# Mutations in a minibinder against Immunity protein 10

The binder covers a face of Immunity protein 10, from the Telluria group, that is built from β-strands and bordered by loops, several of them acidic. It is a helical minibinder of 88 residues and meets this surface mainly through its first and fourth helices.

Target sequence, which may be one domain of the protein: MKNIFTFRAASIAAQEADDSYIVGFADSRSQPQEYIILQRSVYPDGEPDEDEPDTYFLEINDQATSGYGGIQSATLSQDSFTLVLADDNEYSDGLTAVTVRFDAAQLPADLKQYLGQIFHGTDCTFTAS

Starting binder sequence: SPPKMAEIQQKKLARAFRRVAALMEENGIDGRPFLEAAEEIIEAGGDEKKLLALVRKTRSDLPPRFSSVRPSLVELEHGVRAAALFAN

Predicted complex (target, then binder):
């Protein structure tokens, strides 16, 4: 049974903060209820932290619904961002994809760059147009 | 004054700190600083840098025999950053 979570983002953030890249899409800046947040830890000395895998961390709507990896592909367009989840993902029962829609004017100029850094060296195929 | 972390995010993050405090106590590690952090998050919204510093120092100071606790501390660091991302 296919399950797709779709929401409209009113806020998009992309930044490098405190040894990580972080990108977020949320339905509200001040009171987010539907959101995704992607993070990638940065290792300036090239040595991955043994306490976590060297991959991205994804949160969907709730810190309890979060984990490492599990995205097959990520596609950014001028007005949408789509995650196709791996068949064996553990984010939510039956969830196969997340689709975020937004106004093209909201796109941060550096969003493509930060998403590229987040997915770099992972099994997720990232495509931006 | 600066906007604070959304109330829903504060409650979720405070819950995460309490869960990790309980995990620490199960392993004989003092969880009170994390319970105090949870209270500060609810009362004042929490300070991202202060919360990250607490979690990182705790992870750095853990003896090797408590390796099962360290992944939960890293995930809590992610939770702190996530809760602060839209708080401004």
């Amino acid at each position: 049974m296919k399950n797709i979570f779709t929401f409209r983002a009113a806020s998009i953030a992309a930044q490098e903060a405190d040894d990580s890249y972080i990108v977020g899409f949320a339905d509200s800046r001040s009171q987010p209820q539907e959101y995704i947040i992607l993070q990638r830890s940065v290792y300036p000395d090239g040595e991955p932290d043994e306490d976590e895998p060297d991959t991205y961390f994804l949160e969907i709507n709730d810190q309890a619904t979060s984990g490492y990896g599990g995205i097959q592909s990520a596609t950014l367009s001028q007005d949408s961002f789509t995650l196709v989840l791996a068949d064996d993902n553990e984010y939510s029962d039956g969830l196969t994809a997340v689709t975020v829609r937004f106004d093209a004017a909201q796109l941060p100029a550096d969003l493509k760059q930060y998403l590229g850094q987040i997915f770099h060296g992972t099994d997720c195929t990232f495509t931006a147009s | 004054s600066p906007p604070k972390m959304a109330e829903i995010q504060q409650k979720k993050l405070a819950r995460a700190f309490r869960r990790v405090a309980a995990l620490m106590e199960e392993n004989g590690i003092d969880g009170r600083p994390f319970l105090e952090a949870a209270e500060e998050i609810i009362e004042a919204g929490g300070d991202e840098k202060k919360l990250l510093a607490l979690v990182r120092k705790t992870r750095s100071d853990l003896p090797p025999r408590f390796s099962s606790v360290r992944p939960s501390l890293v995930e809590l660091e992610h939770g702190v950053r996530a809760a602060a991302l839209f708080a401004n």

All structures and changes in binding described here come from computation, not experiment. Each round mutates the binder and compares the result with the best design so far.

## 1. R70A

R70A is predicted to bind more weakly than the starting design and is set aside. In helix 4, both arginine and alanine touch target D51, but alanine plausibly suits this acidic loop less well because it has no charge. Binder F86 also loses contact with target S11, A13 and F25.

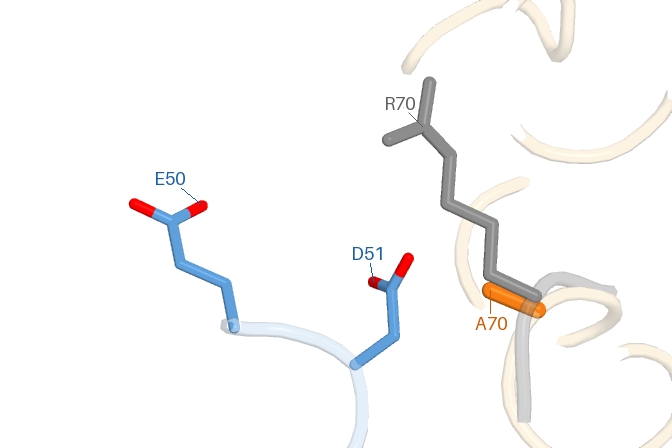
R70A beside target E50 and D51, with the old side chain gray, the new one orange and target residues blue. Only one of the repeated predictions is pictured each time, with dashes for its possible hydrogen bonds; the discussion ignores those that don't recur across predictions.

## 2. F86V

The predicted effect of F86V is strongly negative. The phenylalanine, in the loop after helix 4, lies against target S11, A13, G24, F25, A26 and R29. Valine cannot be placed with confidence, and is probably too small to cover that surface.

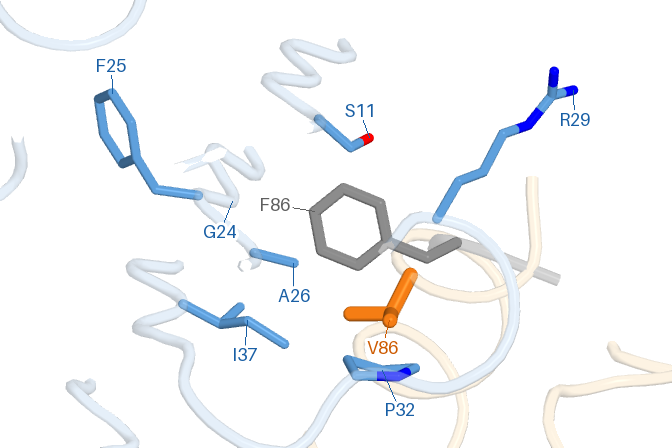
F86V with target S11, G24, F25, A26 and R29.

## 3. R56K

R56K is a better predicted binder and becomes the best design so far. In helix 3, lysine keeps the salt bridge to target D18 but gives up arginine's hydrogen bond to its backbone. Meanwhile, binder R81 gains a salt bridge to D18 and contact with target I22. The slimmer lysine may allow a better arrangement around the aspartate.

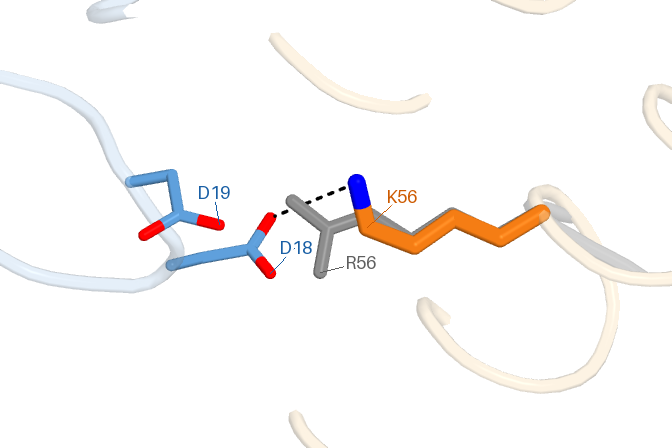
R56K near target D18 and D19.

## 4. L13F+E75Q

L13F+E75Q is expected to reduce affinity, so neither mutation is kept. Position 13, in helix 1, only grazes target Q63 with either side chain, and position 75, in helix 4, stays against target F57. Binder K12 loses its hydrogen bond to the backbone of target N61, but this cannot be assigned to either mutation alone.

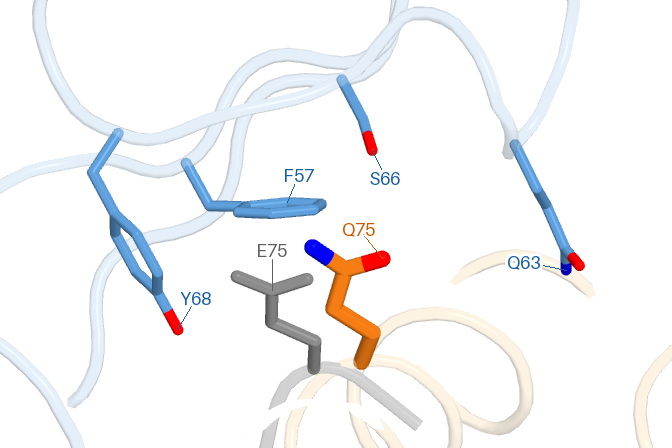
E75Q with target F57, Q63, S66 and Y68.

## 5. F86K+A87I

F86K+A87I is a much poorer predicted binder. Phenylalanine rests on target A13, G24, F25 and A26, whereas lysine merely brushes A13 and Q15. Next door, isoleucine trades alanine's marginal contact with target R29 for packing and a backbone hydrogen bond at target S11. Given round 2, losing the ring is the likelier cause, though the two mutations are not separated.

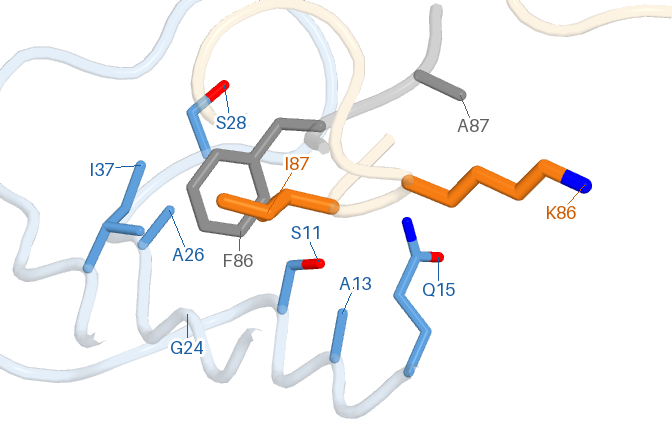
F86K+A87I near target S11, A13, Q15, G24 and A26.

## 6. L85I

L85I leaves predicted binding essentially unchanged, and leucine stays. At this end of helix 4, isoleucine still meets target A13 and I22 but exchanges Q15 and I37 for V23. The strand surface here appears to accept either aliphatic shape.

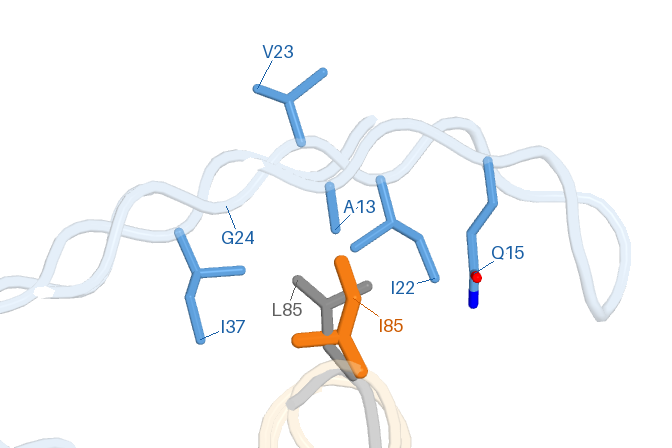
L85I against target A13, Q15, I22, V23 and I37.

## 7. R70L

The predicted effect of R70L is negative. In the best design so far, arginine forms a salt bridge with target D51. Leucine preserves only the packing, and binder V74 loses touch with D51 as well. Since alanine and leucine both fall short, charge seems to matter here more than bulk.

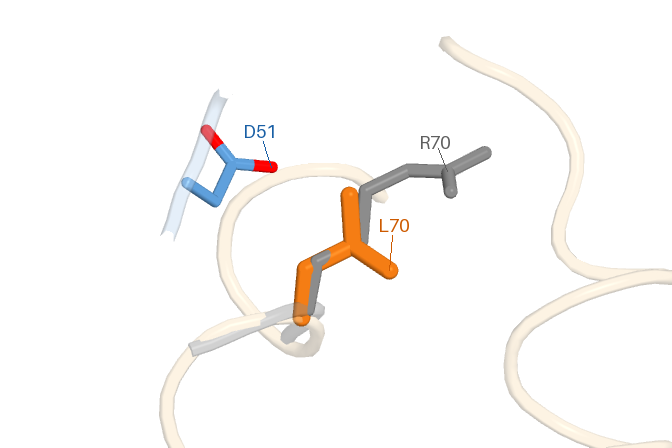
R70L beside target D51.

## 8. A82I

A82I is predicted to bind far more weakly. The alanine, in helix 4, sits directly on target I37. Isoleucine keeps that contact and extends to target E59, while binder L85 comes away from I37. The larger, branched side chain probably wedges the helix off the strands.

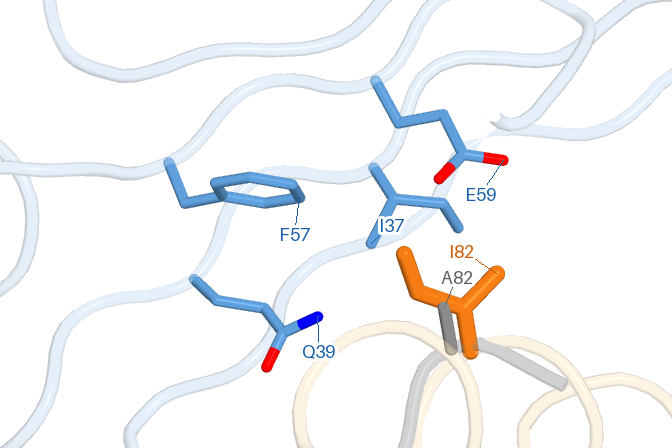
A82I facing target I37, Q39, F57 and E59.

## 9. H78W+G79Q

H78W+G79Q is expected to reduce affinity sharply. In the middle of helix 4, the histidine side chain hydrogen-bonds to target Q39, E52 and Y68. Tryptophan spreads onto target R40 and S41 and keeps the Y68 bond and the backbone bond to Q39, but loses the side-chain bonds to Q39 and E52. Glutamine presses on target Q63, which glycine hardly reaches. Either a broken polar network or crowding could be responsible.

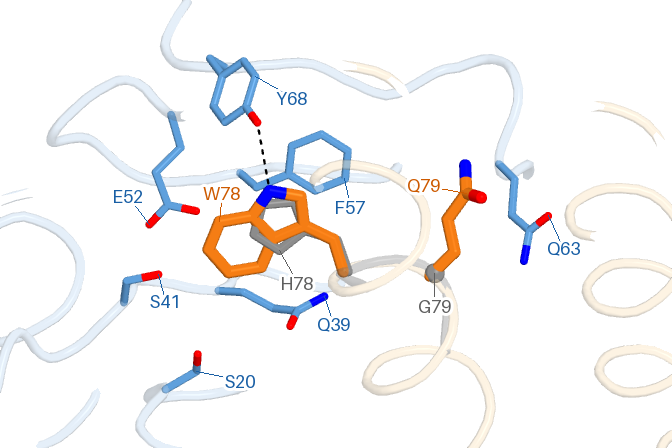
H78W+G79Q among target Q39, S41, E52, F57, Q63 and Y68.

## 10. L76Y

L76Y gives a poorer predicted binder. This helix 4 leucine only skims target Q63, and tyrosine finds no lasting partner. Elsewhere, binder K12, R70 and L85 lose their respective links to target N61, D51 and I37. The effect is therefore probably indirect, perhaps through altered packing of the binder's own helices.

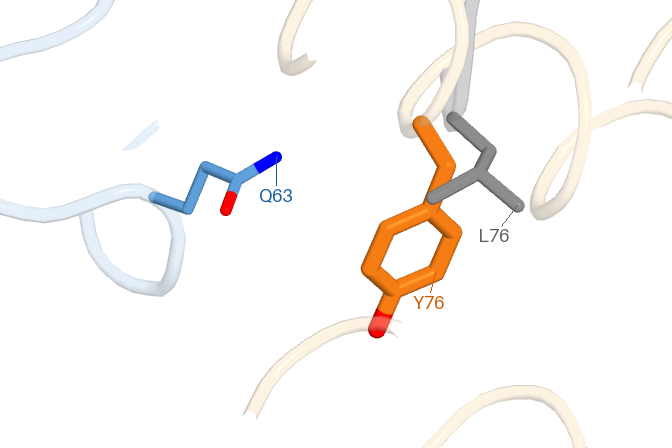
L76Y near target Q63.

## 11. V74K

V74K is predicted to bind more tightly and joins R56K in the best design so far. Valine, in helix 4, offers only nonpolar contact to target D51 and E52. Lysine still lies along E52 and forms salt bridges with it and with target D49. A long, positively charged side chain appears to complement this acidic loop.

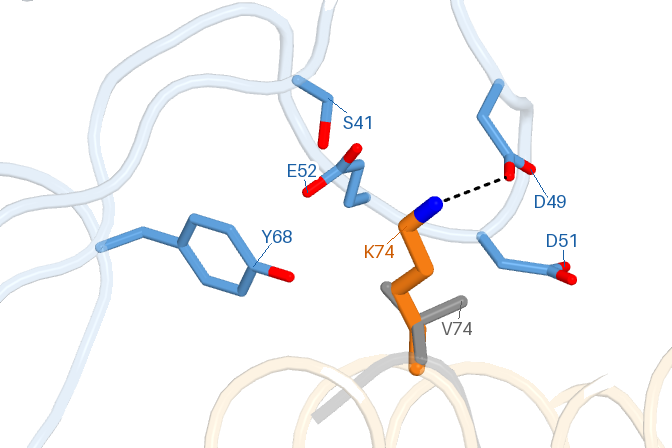
V74K with target D49, D51 and E52.

## 12. P71Q

P71Q is expected to reduce affinity. Glutamine makes fuller contact with target D51 than the helix 4 proline does, but helix 1 rearranges. Binder Q9 leaves target P32 and Y35, binder K12 loses its bond to target N61, and both now hydrogen-bond to target Q63. Proline's rigidity may help set the angle at which the binder sits.

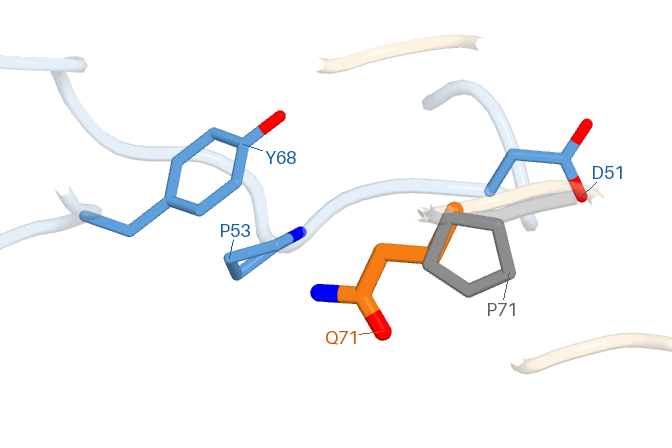
P71Q near target D51, P53 and Y68.

## 13. E75R

E75R has no appreciable predicted effect and is not retained. Glutamate lies against target F57 and Y68, while arginine keeps the F57 contact and hydrogen-bonds to the backbone of target S66. Tolerance of a charge reversal suggests that charge matters little here, although round 4 leaves the effect of glutamine uncertain.

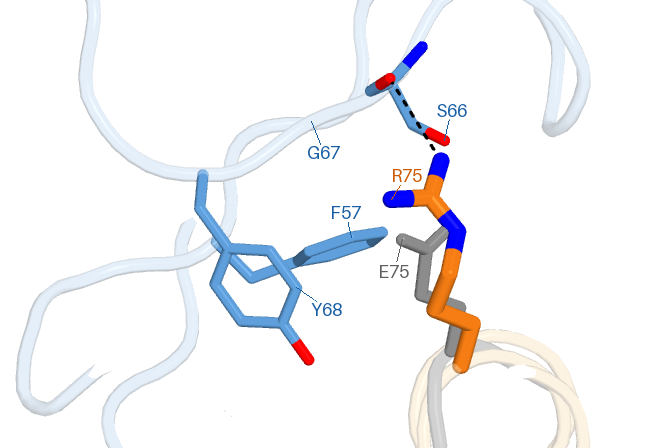
E75R beside target F57, S66 and Y68.

## 14. M5I+A87Q

M5I+A87Q is expected to enhance affinity, and both mutations are carried forward. Position 5, in the N-terminal loop, has no stable target contact before or after. Glutamine 87 turns alanine's glancing contact with target R29 into packing and hydrogen bonds, including one between the backbones. Binder A6, I8 and F86 also gain contact with target S30, Q31 and P32, respectively. The glutamine offers the more direct explanation, but neither mutation is tested alone.

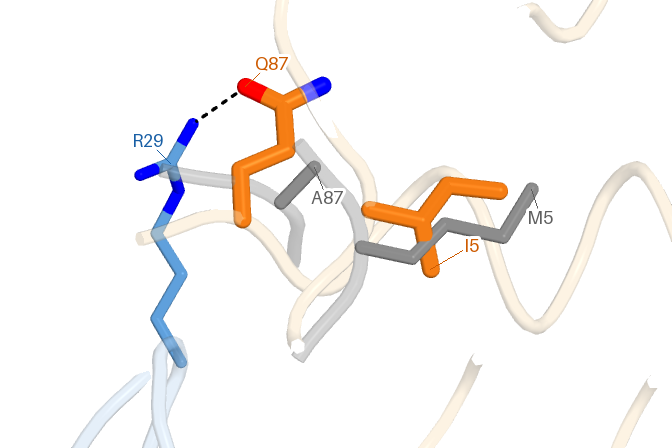
A87Q, from M5I+A87Q, at target R29.

## 15. F86E

The predicted effect of F86E is large and negative. The ring now nestles among target A26, R29, P32, Y35 and I37, whereas glutamate makes only faint contact with R29, P32 and I37. Even with an arginine nearby, a carboxylate seems ill suited to this mostly nonpolar patch. Binder R15 also loses its salt bridge to target D62.

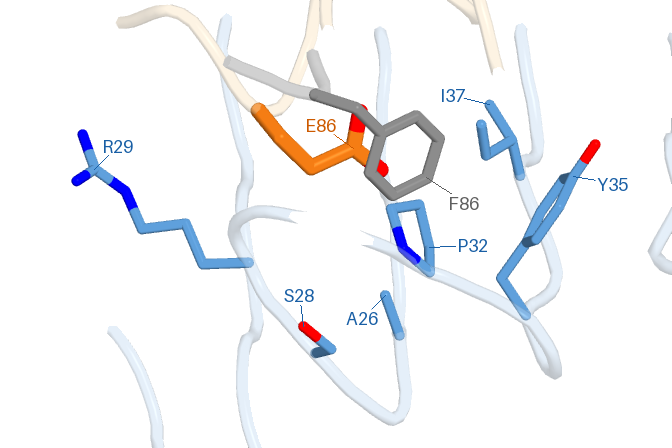
F86E among target A26, R29, P32, Y35 and I37.

## 16. R70F+F86M

R70F+F86M is predicted to bind much more weakly. Phenylalanine at 70 touches target D51 but cannot form arginine's salt bridge. Methionine at 86 holds on to target P32, Y35 and I37 while losing A26 and R29, and binder A6 and I8 detach from the same target loop. Earlier rounds point to a cost at both positions, but their shares are unknown.

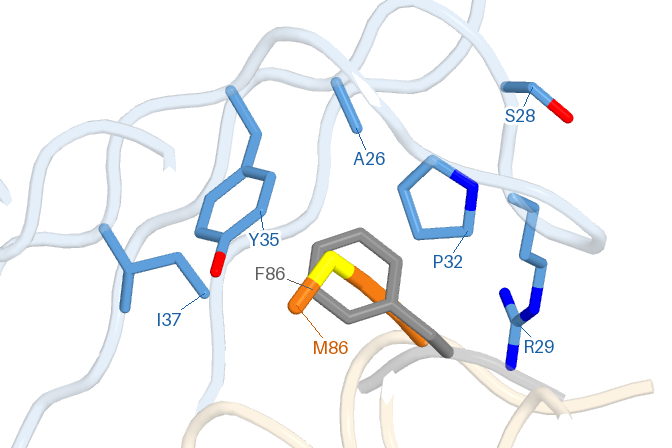
F86M, from R70F+F86M, with target A26, R29, P32, Y35 and I37.

## 17. P71K

P71K is a markedly poorer predicted binder. Lysine lies against target D51, which proline scarcely meets, yet forms no salt bridge. As in round 12, binder Q9 and K12 gain bonds to target Q63, and this time binder A6 and I8 lose hold of target S30, Q31 and P32. Both replacements thus suggest that proline helps position the binder, a role that extra charge cannot fill.

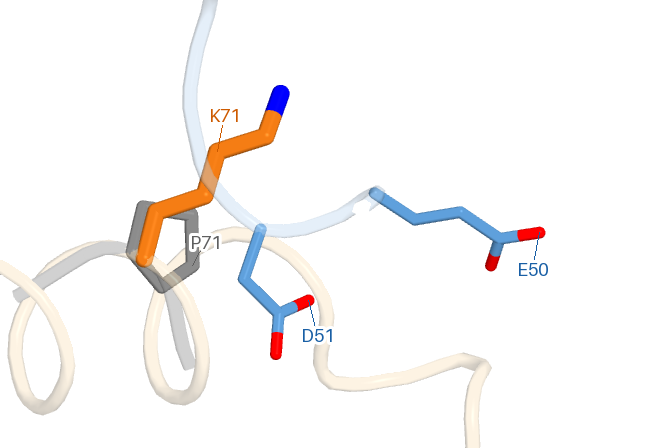
P71K beside target E50 and D51.

## 18. R81L

Predicted affinity is about the same with R81L, so arginine remains. Leucine, in helix 4, keeps contact with target D18 and I22 but gives up the salt bridge to D18 and the hydrogen bonds to target S20 and Q39. Binder E77 also comes close to the like-charged D18. The contacts do not explain why this costs so little, and they caution against crediting R81's salt bridge for round 3.

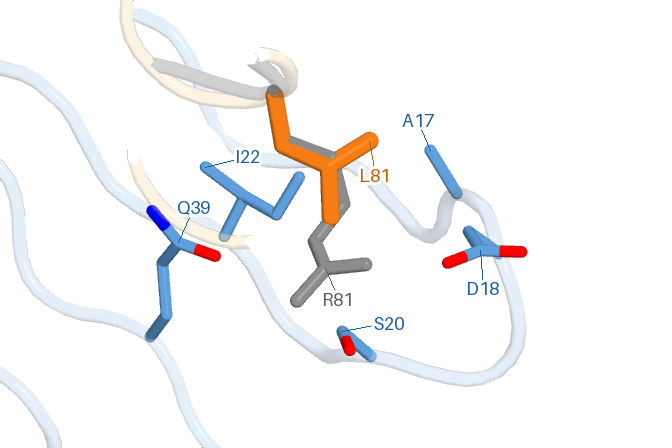
R81L with target D18, S20, I22 and Q39.

## The resulting design

The best design overall is that of round 14, carrying M5I+R56K+V74K+A87Q. It is predicted to bind far more tightly than the starting design, and its interface is modelled with confidence.

Final binder sequence: SPPKIAEIQQKKLARAFRRVAALMEENGIDGRPFLEAAEEIIEAGGDEKKLLALVKKTRSDLPPRFSSVRPSLKELEHGVRAAALFQN

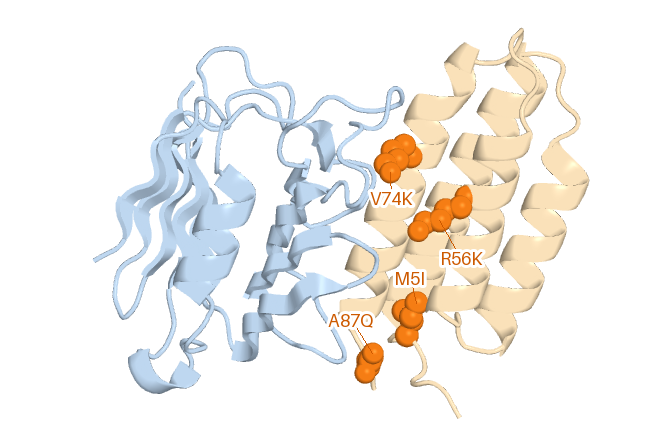
The final complex, with the target pale blue, the binder pale orange and the side chains that differ from the start as orange spheres.

## What the target wants from a binder

The predictions favor a close fit along the strands. Binder position 86 calls for phenylalanine on the patch around target A26, P32, Y35 and I37, since every design with a smaller, charged or more flexible residue there fares much worse. Position 82 favors a small alanine over target I37, and position 85 accepts leucine or isoleucine. Histidine at 78 suits the polar cluster of target Q39, E52 and Y68, although its only replacement comes with a second mutation.

At the acidic loops, the predictions favor well-placed positive charge: lysine at binder position 56 for target D18, arginine at 70 for D51, and lysine at 74 for D49 and E52. Glutamine at 87, bonded to target R29, is favored in combination with isoleucine at 5. Positions 75 and 81 appear more permissive.

The changes to avoid are removing the ring at 86 or the charge at 70, adding bulk at 82, and replacing binder P71 or L76, which seem to matter despite having little contact with the target.